The target was a DUF1579 domain-containing protein from Rhodanobacteraceae, and the sequence used may represent a single domain of it.

Target sequence: MNGSCIGRAALTLLLAAGLSPATTASASAGMTNELAPLAWFVGTWQCAGQFSNGSPIHSREIFSAEMDGHWLRMQHADTPPNRYAADEWWGYDHATRQFVVTVFDNTGGVRHYVSSGWTGTTLSLRNTATSGYIDRFVFRRSSDAQYRVSYAHLDGRGAWQPGDELTCRRDAGSPA

The site, a surface of strands and loops, was addressed with a 77-residue minibinder.

Starting binder sequence: MRQRFDLAMVRSVKELGPDGTILRDVPAEDIALDDADSVASVELRYVFNPDFAAFLVRTTDGRRFRVVAKPEALEEV

Folding the sequences together gives this model.
Amino acid sequence: MNGSCIGRAALTLLLAAGLSPATTASASAGMTNELAPLAWFVGTWQCAGQFSNGSPIHSREIFSAEMDGHWLRMQHADTPPNRYAADEWWGYDHATRQFVVTVFDNTGGVRHYVSSGWTGTTLSLRNTATSGYIDRFVFRRSSDAQYRVSYAHLDGRGAWQPGDELTCRRDAGSPA
Amino acid sequence: MRQRFDLAMVRSVKELGPDGTILRDVPAEDIALDDADSVASVELRYVFNPDFAAFLVRTTDGRRFRVVAKPEALEEV
């Protein structure tokens, strides 16, 4: 037993079997495999930016894994004097093989978005509406601790008009 | 004062009942908010941020609506 295991590099196999992949146990951080591409967002973010008219925005955004890892919840709260707040649920729709996002907010609205996921460092959410007010969010990762998000809507001529833009930085002590 | 909304900047419209309860969501194009002759009065009720505010709108047919829109959606003509 000992001689054959040592001679056959059994120690090498044990080292290879036990090393790196287990440290990425982030897949066991309470998210399903389908949602794993969104796990990067988990944590607390401080956001700053502006509306298209130059008025400032400051907000806090908290992403957390919920419902046994089937949903990523995002809580958005503007810092006064702005009063906008939203609670968002990001998931995966197996029937359509895409991400789905539902946004509840303090305007009394409920809006639904879809996304095919990351293209490079870009993640786009588009409202599922086919008429009326049509908007989108575009997220761009710029580092492991920073993203930018741009909000826009279609005008009456079918052109995308910018609404606001935020740069969000991960809190240094934010939990995973 | 004659007022109307640029519908491309109207995020939502909800019809209100006599006691102020929300009855239903309404497509903005169904109530002619872009026709000043259809709008009897507009009151700014709440500002969420520079991009969105809630308005109480009365139409000339006597109905009331909660309109969420960009503030600049409201135009005087």
């Amino acid at each position: 037993m000992n001689g054959s295991c040592i001679g056959r590099a059994a120690l090498t196999l044990l080292l290879a079997a036990g090393l790196s992949p287990a440290t990425t146990a982030s897949a066991s951080a309470g998210m399903t495999n389908e949602l794993a591409p969104l796990a990067w967002f988990v944590g607390t973010w401080q956001c700053a930016g502006q509306f298209s008219n130059g008025s400032p925005i400051h907000s806090r955004e908290i992403f957390s894994a919920e419902m046994d890892g089937h949903w990523l919840r995002m809580q958005h709260a503007d810092t006064p004097p702005n009063r906008y707040a939203a609670d968002e649920w990001w998931g995966y729709d197996h029937a359509t093989r895409q991400f789905v996002v539902t946004v509840f907010d303090n305007t009394g609205g409920v809006r639904h978005y879809v996304s095919s996921g990351w293209t490079g460092t870009t993640l786009s959410l588009r409202n599922t509406a086919t008429s009326g007010y049509i908007d989108r969010f575009v997220f761009r990762r710029s580092s492991d601790a920073q993203y930018r998000v741009s909000y826009a809507h279609l005008d009456g001529r079918g052109a995308w008009q910018p609404g606001d833009e935020l740069t969000c930085r991960r809190d240094a002590g934010s939990p995973a | 004062m004659r007022q109307r909304f640029d519908l491309a900047m109207v995020r939502s419209v909800k019809e209100l009942g006599p006691d102020g309860t929300i009855l239903r969501d309404v497509p903005a194009e169904d109530i002619a908010l872009d026709d000043a002759d259809s709008v009897a009065s507009v009151e700014l009720r709440y500002v969420f941020n520079p991009d969105f505010a809630a308005f109480l709108v009365r139409t000339t047919d006597g109905r009331r609506f909660r309109v969420v829109a960009k503030p600049e959606a409201l135009e005087e003509v």

On the target, the site included strand residues Phe51, Gly108, Gly109, Arg111, Tyr151, His153, Asp155 and Asp164, and loop residues Arg83, Tyr84, Asn106, Thr107 and Tyr133. All structures and outcomes were computed, and none was measured experimentally. Each candidate was made from, and compared with, the current lead, initially the starting binder. Mutations were carried forward only where stated.

## Candidate 1: V47I and F48W

The binder bearing V47I and F48W was predicted to fall far short of the current lead. In binder strand 4, Val47 had only grazed target Arg83, whereas Phe48 had formed main-chain hydrogen bonds with target Arg83 and Tyr84 and rested against Asn106 and Thr107. The variant could not be placed reliably. Tryptophan may have been too bulky here, although its effect was not separated from that of V47I.

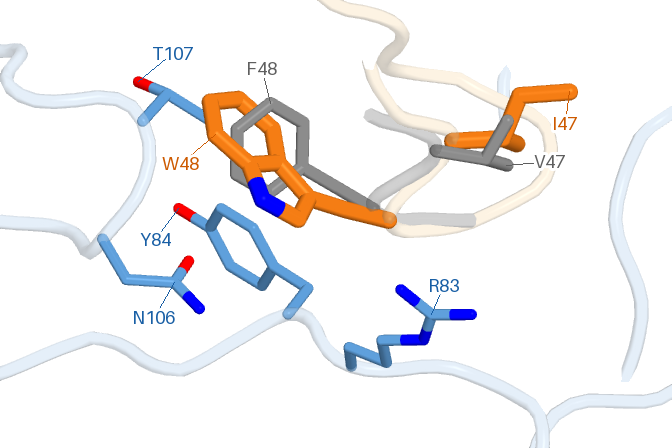
F48W and V47I overlaid on the lead's pose near target Arg83, Tyr84, Asn106 and Thr107, with old side chains gray, new ones orange and target residues blue. Only one of the repeated predictions is pictured each time, with dashes for its possible hydrogen bonds; a bond that most other predictions lack is treated as absent in the text.

## Candidate 2: V10I and V47Y

Introducing V10I and V47Y sharply lowered the predicted affinity. Binder Val10, in a loop, and Val47, in strand 4, had made only marginal contact with target Tyr133 and Arg83, respectively. No dependable binding mode emerged, and these faint contacts did not explain the loss or show which mutation caused it.

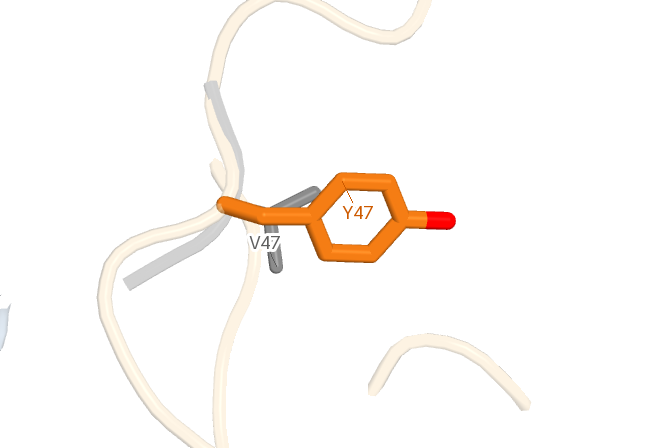
V47Y overlaid on the lead's pose, with no target residue close enough to draw.

## Candidate 3: K14T

For K14T, the computed verdict was a large loss. Lys14, in binder strand 2, had merely brushed target Gly108, yet the threonine variant had no well-defined position on the target. The reach or positive charge of lysine may have mattered in a way its contacts did not reveal.

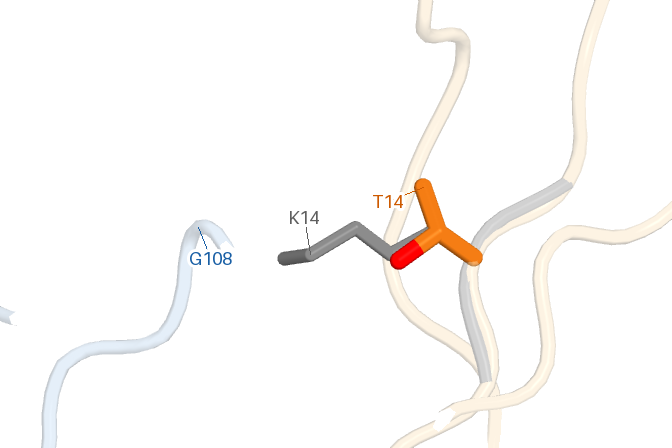
K14T overlaid on the lead's pose beside target Gly108.

## Candidate 4: F48L

The binder bearing F48L underperformed the current lead in the prediction. Leu48 lay against target Arg83, Tyr84 and Asn106 and kept the main-chain bond to Arg83, but lost the one to Tyr84 and the contact with Thr107. Binder Tyr46 also left target Arg83, while binder Arg11 traded its salt bridge with target Asp105 for one with Asp135 and a hydrogen bond to Tyr151. Leucine apparently replaced the flat phenyl ring only in part, loosening the backbone pairing.

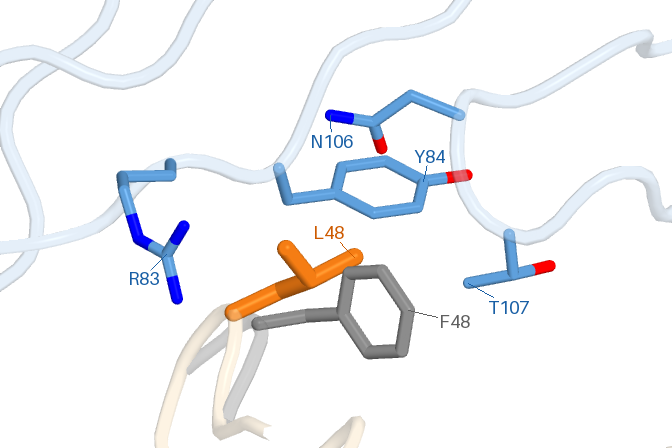
F48L with target Arg83, Tyr84, Asn106 and Thr107.

## Candidate 5: K14S and F48Q

Introducing K14S and F48Q greatly reduced the modelled affinity. The binder gave up both the lysine near target Gly108 and the ring against target Asn106 and Thr107, and no credible complex was obtained. Polar glutamine was plausibly a poor substitute for that ring, but replacing Lys14 alone had already proved costly, so either mutation could have been responsible.

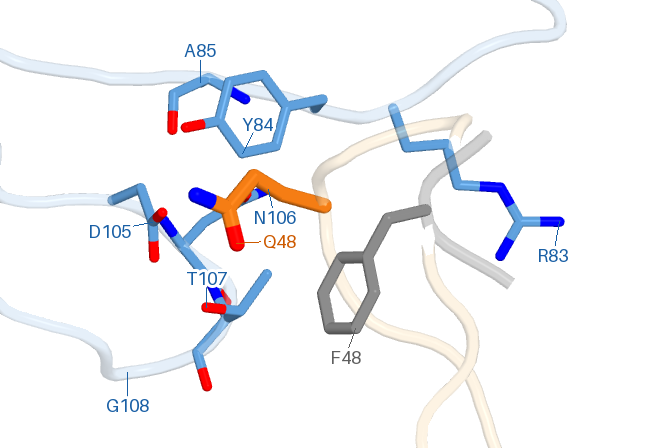
F48Q overlaid on the lead's pose among target Arg83 to Ala85 and Asp105 to Gly108.

## Candidate 6: K14Y

Evaluation of K14Y returned a large predicted loss. With tyrosine replacing the lysine that had skimmed target Gly108, the binder's placement became uncertain. Neither a small side chain nor a large aromatic one had substituted for Lys14, which suggested a role for charge or flexibility.

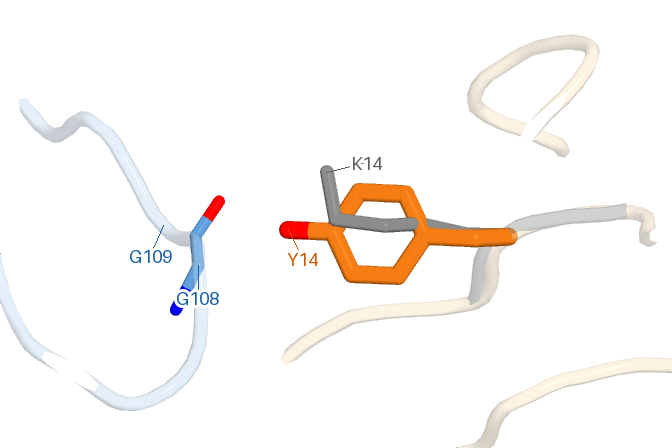
K14Y overlaid on the lead's pose beside target Gly108 and Gly109.

## Candidate 7: R66N

The binder bearing R66N was predicted to perform far below the current lead. Arg66, in binder strand 6, had hydrogen-bonded to the backbone of target Thr107, and the variant yielded no trustworthy arrangement. Asparagine can also donate hydrogen bonds, but it was probably too short to span the same distance.

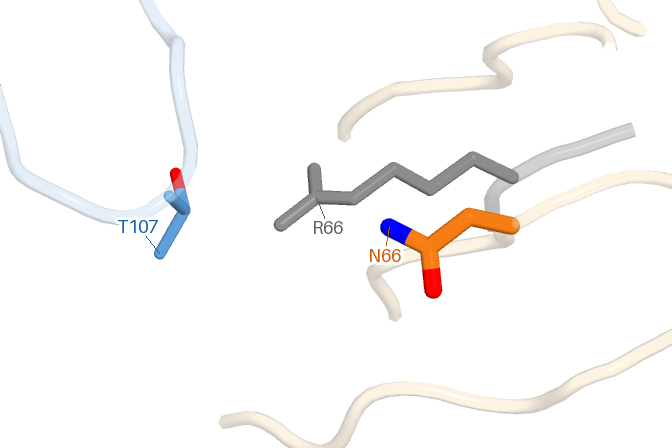
R66N with target Thr107.

## Candidate 8: F48N

Introducing F48N severely lowered the expected affinity. The pairing with target Arg83 and Tyr84 and the packing against Asn106 and Thr107 gave way to an unreliable model. This single mutation cost more than F48L had, implying that binder position 48 needed nonpolar bulk even though its hydrogen bonds came from the main chain.

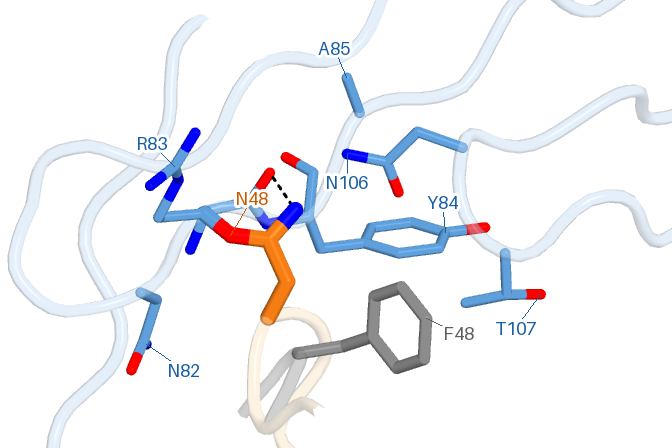
F48N with target Asn82 to Ala85, Asn106 and Thr107.

## Candidate 9: F48I and K70S

For F48I with K70S, the computed verdict was a loss. Binder Ile48 contacted target Tyr84 and Thr107 and kept the main-chain bond to Arg83, but lacked the Tyr84 bond and the Asn106 contact. In a binder loop, Ser70 did not maintain the contact of Lys70 with target His153. The mutations were not separated, although isoleucine resembled leucine in supporting only part of the backbone pairing.

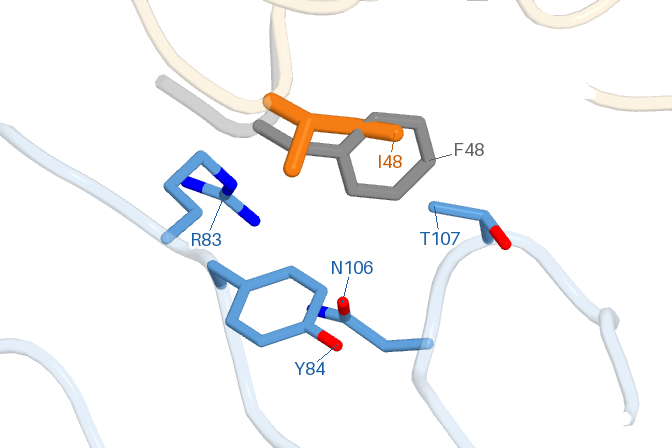
F48I with target Arg83, Tyr84, Asn106 and Thr107.

## Candidate 10: R11Q and N49G

The binder bearing R11Q and N49G trailed the current lead by a wide predicted margin. Arg11, in binder strand 2, had formed a salt bridge with target Asp105 and leaned on Tyr133, while lying near the like-charged Arg111. Binder Asn49, in strand 4, had contacted target Phe51 and Asn82. The variant adopted no convincing orientation. Loss of the salt bridge, or the lost packing and added flexibility that come with glycine, could have contributed.

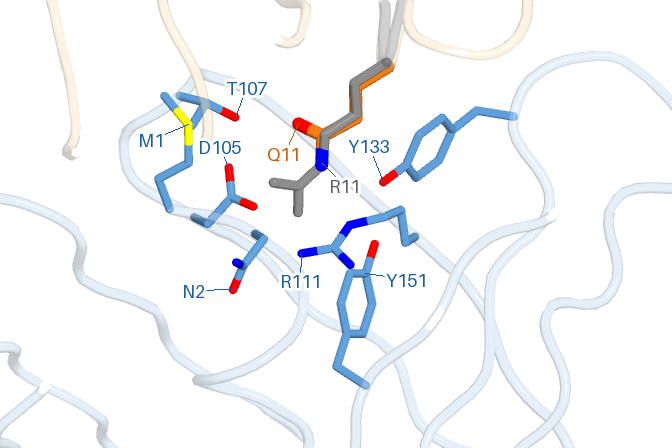
R11Q with target residues including Asp105, Thr107, Arg111, Tyr133 and Tyr151.

## Candidate 11: S12H

Introducing S12H strongly raised the predicted affinity. Ser12, in binder strand 2, had made no persistent contact, whereas His12 hydrogen-bonded to target Thr107 and lay against Gly109. Binder Lys14 also settled onto target Gly108. Glycines leave the backbone exposed, which probably suited a flat, polar ring able to reach farther than serine. S12H was carried forward.

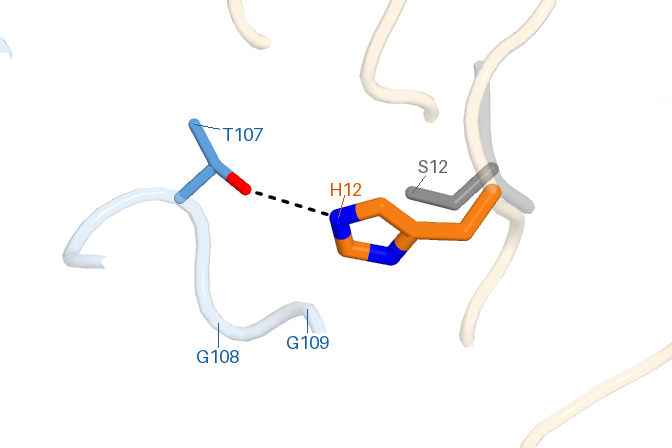
S12H with target Thr107, Gly108 and Gly109.

## Candidate 12: V68S

Evaluation of V68S gave a large computed loss. Val68, in binder strand 6, had packed against target Thr107, which Ser68 scarcely reached. Valine presumably supplied a nonpolar surface for the threonine that the smaller, polar serine could not.

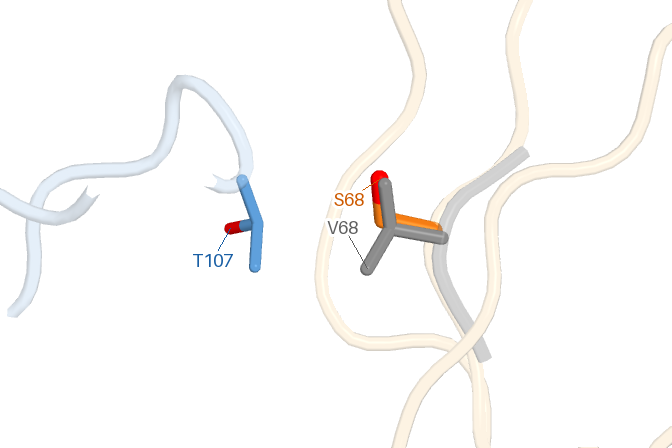
V68S with target Thr107.

## Candidate 13: D51N

The binder bearing D51N was predicted to outperform the current lead. Asp51, in a binder loop, had touched target Phe51 and Gly163 but sat close to the negatively charged Asp164. Asn51 preserved the packing and hydrogen-bonded to Asp164. A neutral amide of similar shape thus appeared to turn a repulsion into an attraction. D51N joined S12H in the current lead.

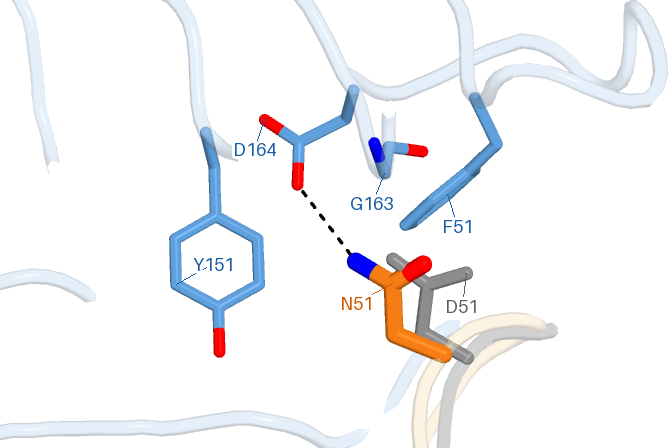
D51N with target Phe51, Tyr151, Gly163 and Asp164.

## Candidate 14: A8H and R11T

Introducing A8H and R11T increased the modelled affinity. In a binder loop, His8 retained the contact of alanine with target Asp155 and extended it to Gly156. Binder Thr11 stayed against target Tyr133, giving up both the Asp105 salt bridge and the like-charge contact with Arg111. Binder Asn49 and Phe52 gained contacts with target Tyr84 and Thr107, respectively, while binder Lys70 left target His153. Added packing, relief of repulsion or both may have outweighed the lost interactions. Both mutations were carried forward.

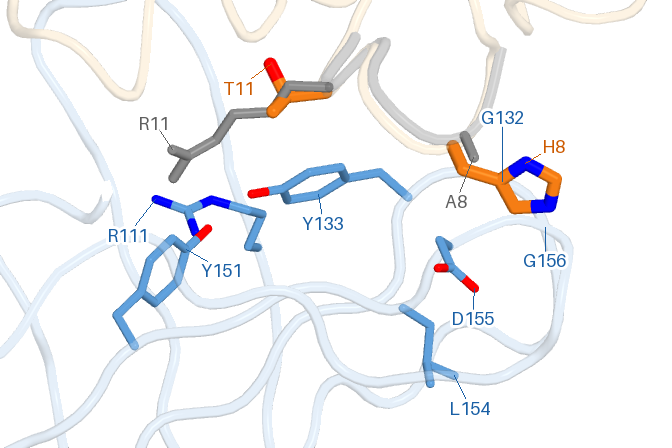
A8H and R11T with target residues including Arg111, Tyr133, Asp155 and Gly156.

## Candidate 15: I31V

For I31V, the computed verdict was neutral. Neither side chain at this binder loop position engaged the target consistently, so shortening it presumably left the interface undisturbed. Ile31 was retained.

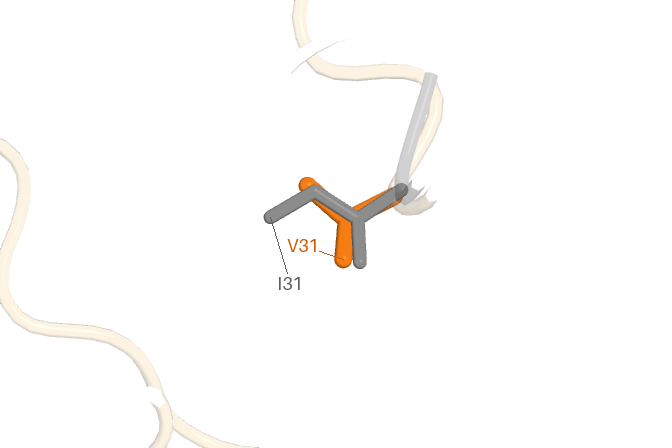
I31V, with no target residue close enough to draw.

## Candidate 16: K14E and F48Y

The binder bearing K14E and F48Y was predicted to fare much worse than the current lead. In that lead, binder Lys14 rested on target Gly108 and hydrogen-bonded to its backbone, while binder Phe48 paired with target Arg83 and Tyr84 and nestled against Tyr84, Asn106 and Thr107. The variant could not be positioned with confidence. Glutamate could not donate the hydrogen bond of lysine, and the tyrosine hydroxyl may have fitted poorly, but their separate costs were unresolved.

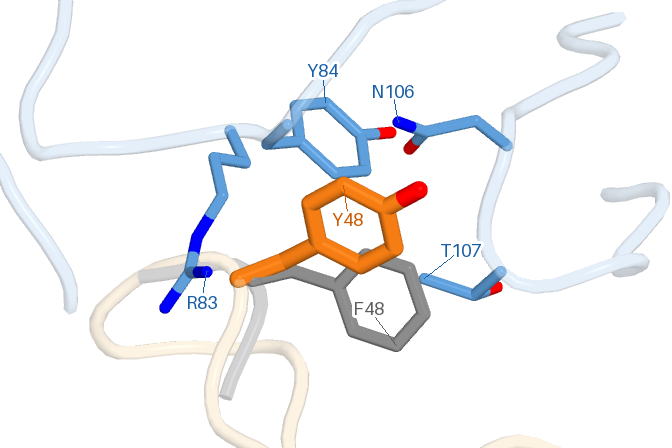
F48Y overlaid on the lead's pose near target Arg83, Tyr84, Asn106 and Thr107.

## Candidate 17: H8N and T11I

Introducing H8N and T11I left the predicted affinity about the same. Binder Asn8 contacted target Asp155 but no longer Gly156, and binder Ile11 lay against target Tyr133 as threonine had. Binder His12 exchanged its packing and backbone bond at target Thr107 for hydrogen bonds to the Thr107 side chain and Gly109 backbone, and binder Lys70 regained target His153. These shifts may have offset one another, and neither mutation was kept.

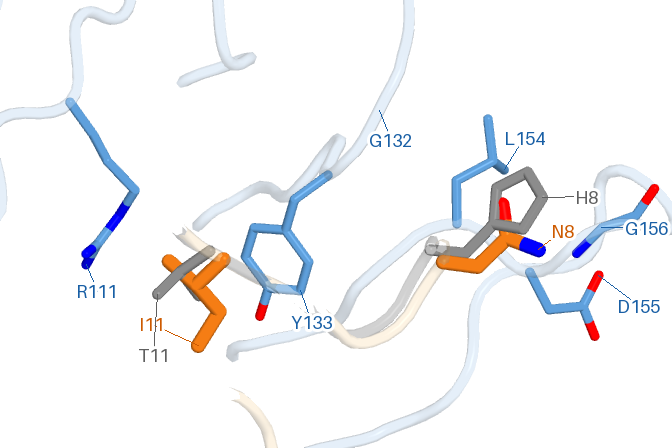
H8N and T11I with target residues including Arg111, Tyr133, Asp155 and Gly156.

## Candidate 18: L7K

Evaluation of L7K gave a neutral prediction. Leu7, in a binder loop, had lightly touched target Gly132 and Tyr133, and Lys7 made no lasting contact. The position appeared peripheral, and Leu7 was retained.

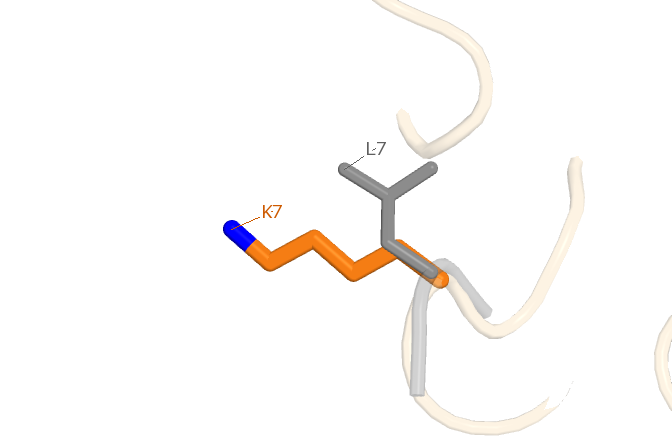
L7K, with no target residue close enough to draw.

## Final design and target preferences

The best design overall was candidate 14, which carried A8H, R11T, S12H and D51N. It was predicted to be far better than the starting binder, and its interface was modelled with confidence.

Final binder sequence: MRQRFDLHMVTHVKELGPDGTILRDVPAEDIALDDADSVASVELRYVFNPNFAAFLVRTTDGRRFRVVAKPEALEEV

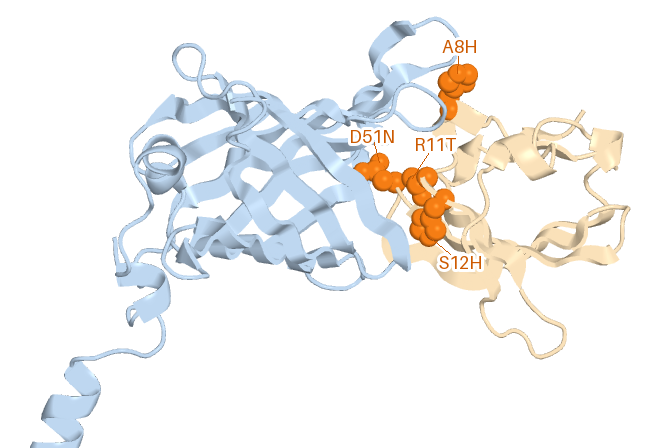
The whole final complex, with the target pale blue, the binder pale orange and the side chains that differ from the start as orange spheres.

The predictions favored a binder that paired its backbone with target Arg83 and Tyr84 and surrounded target Thr107 to Gly109. At binder position 48, phenylalanine served best: candidates with aliphatic replacements kept only part of the pairing, and those with amides or larger aromatics fared far worse, although only leucine and asparagine were tested alone. Around Thr107 and the adjoining glycines, the preferred binder residues were a hydrogen-bonding ring at position 12 (histidine), long, positively charged donors at 14 and 66 (lysine and arginine), and a nonpolar side chain at 68 (valine).

Elsewhere, the predictions favored a neutral amide at binder position 51, facing target Asp164. They also favored histidine at position 8, against target Asp155 and Gly156, together with an uncharged residue at 11, against target Tyr133; asparagine and isoleucine did about as well as a pair. Binder positions 7 and 31 tolerated the mutations tried. The features to avoid, by the same predictions, were replacement of Phe48 or Lys14, shorter polar side chains at 66 or 68, and a negative charge beside target Asp164. Larger residues at 47 and glycine at 49 were also suspect, but only on the evidence of double mutants.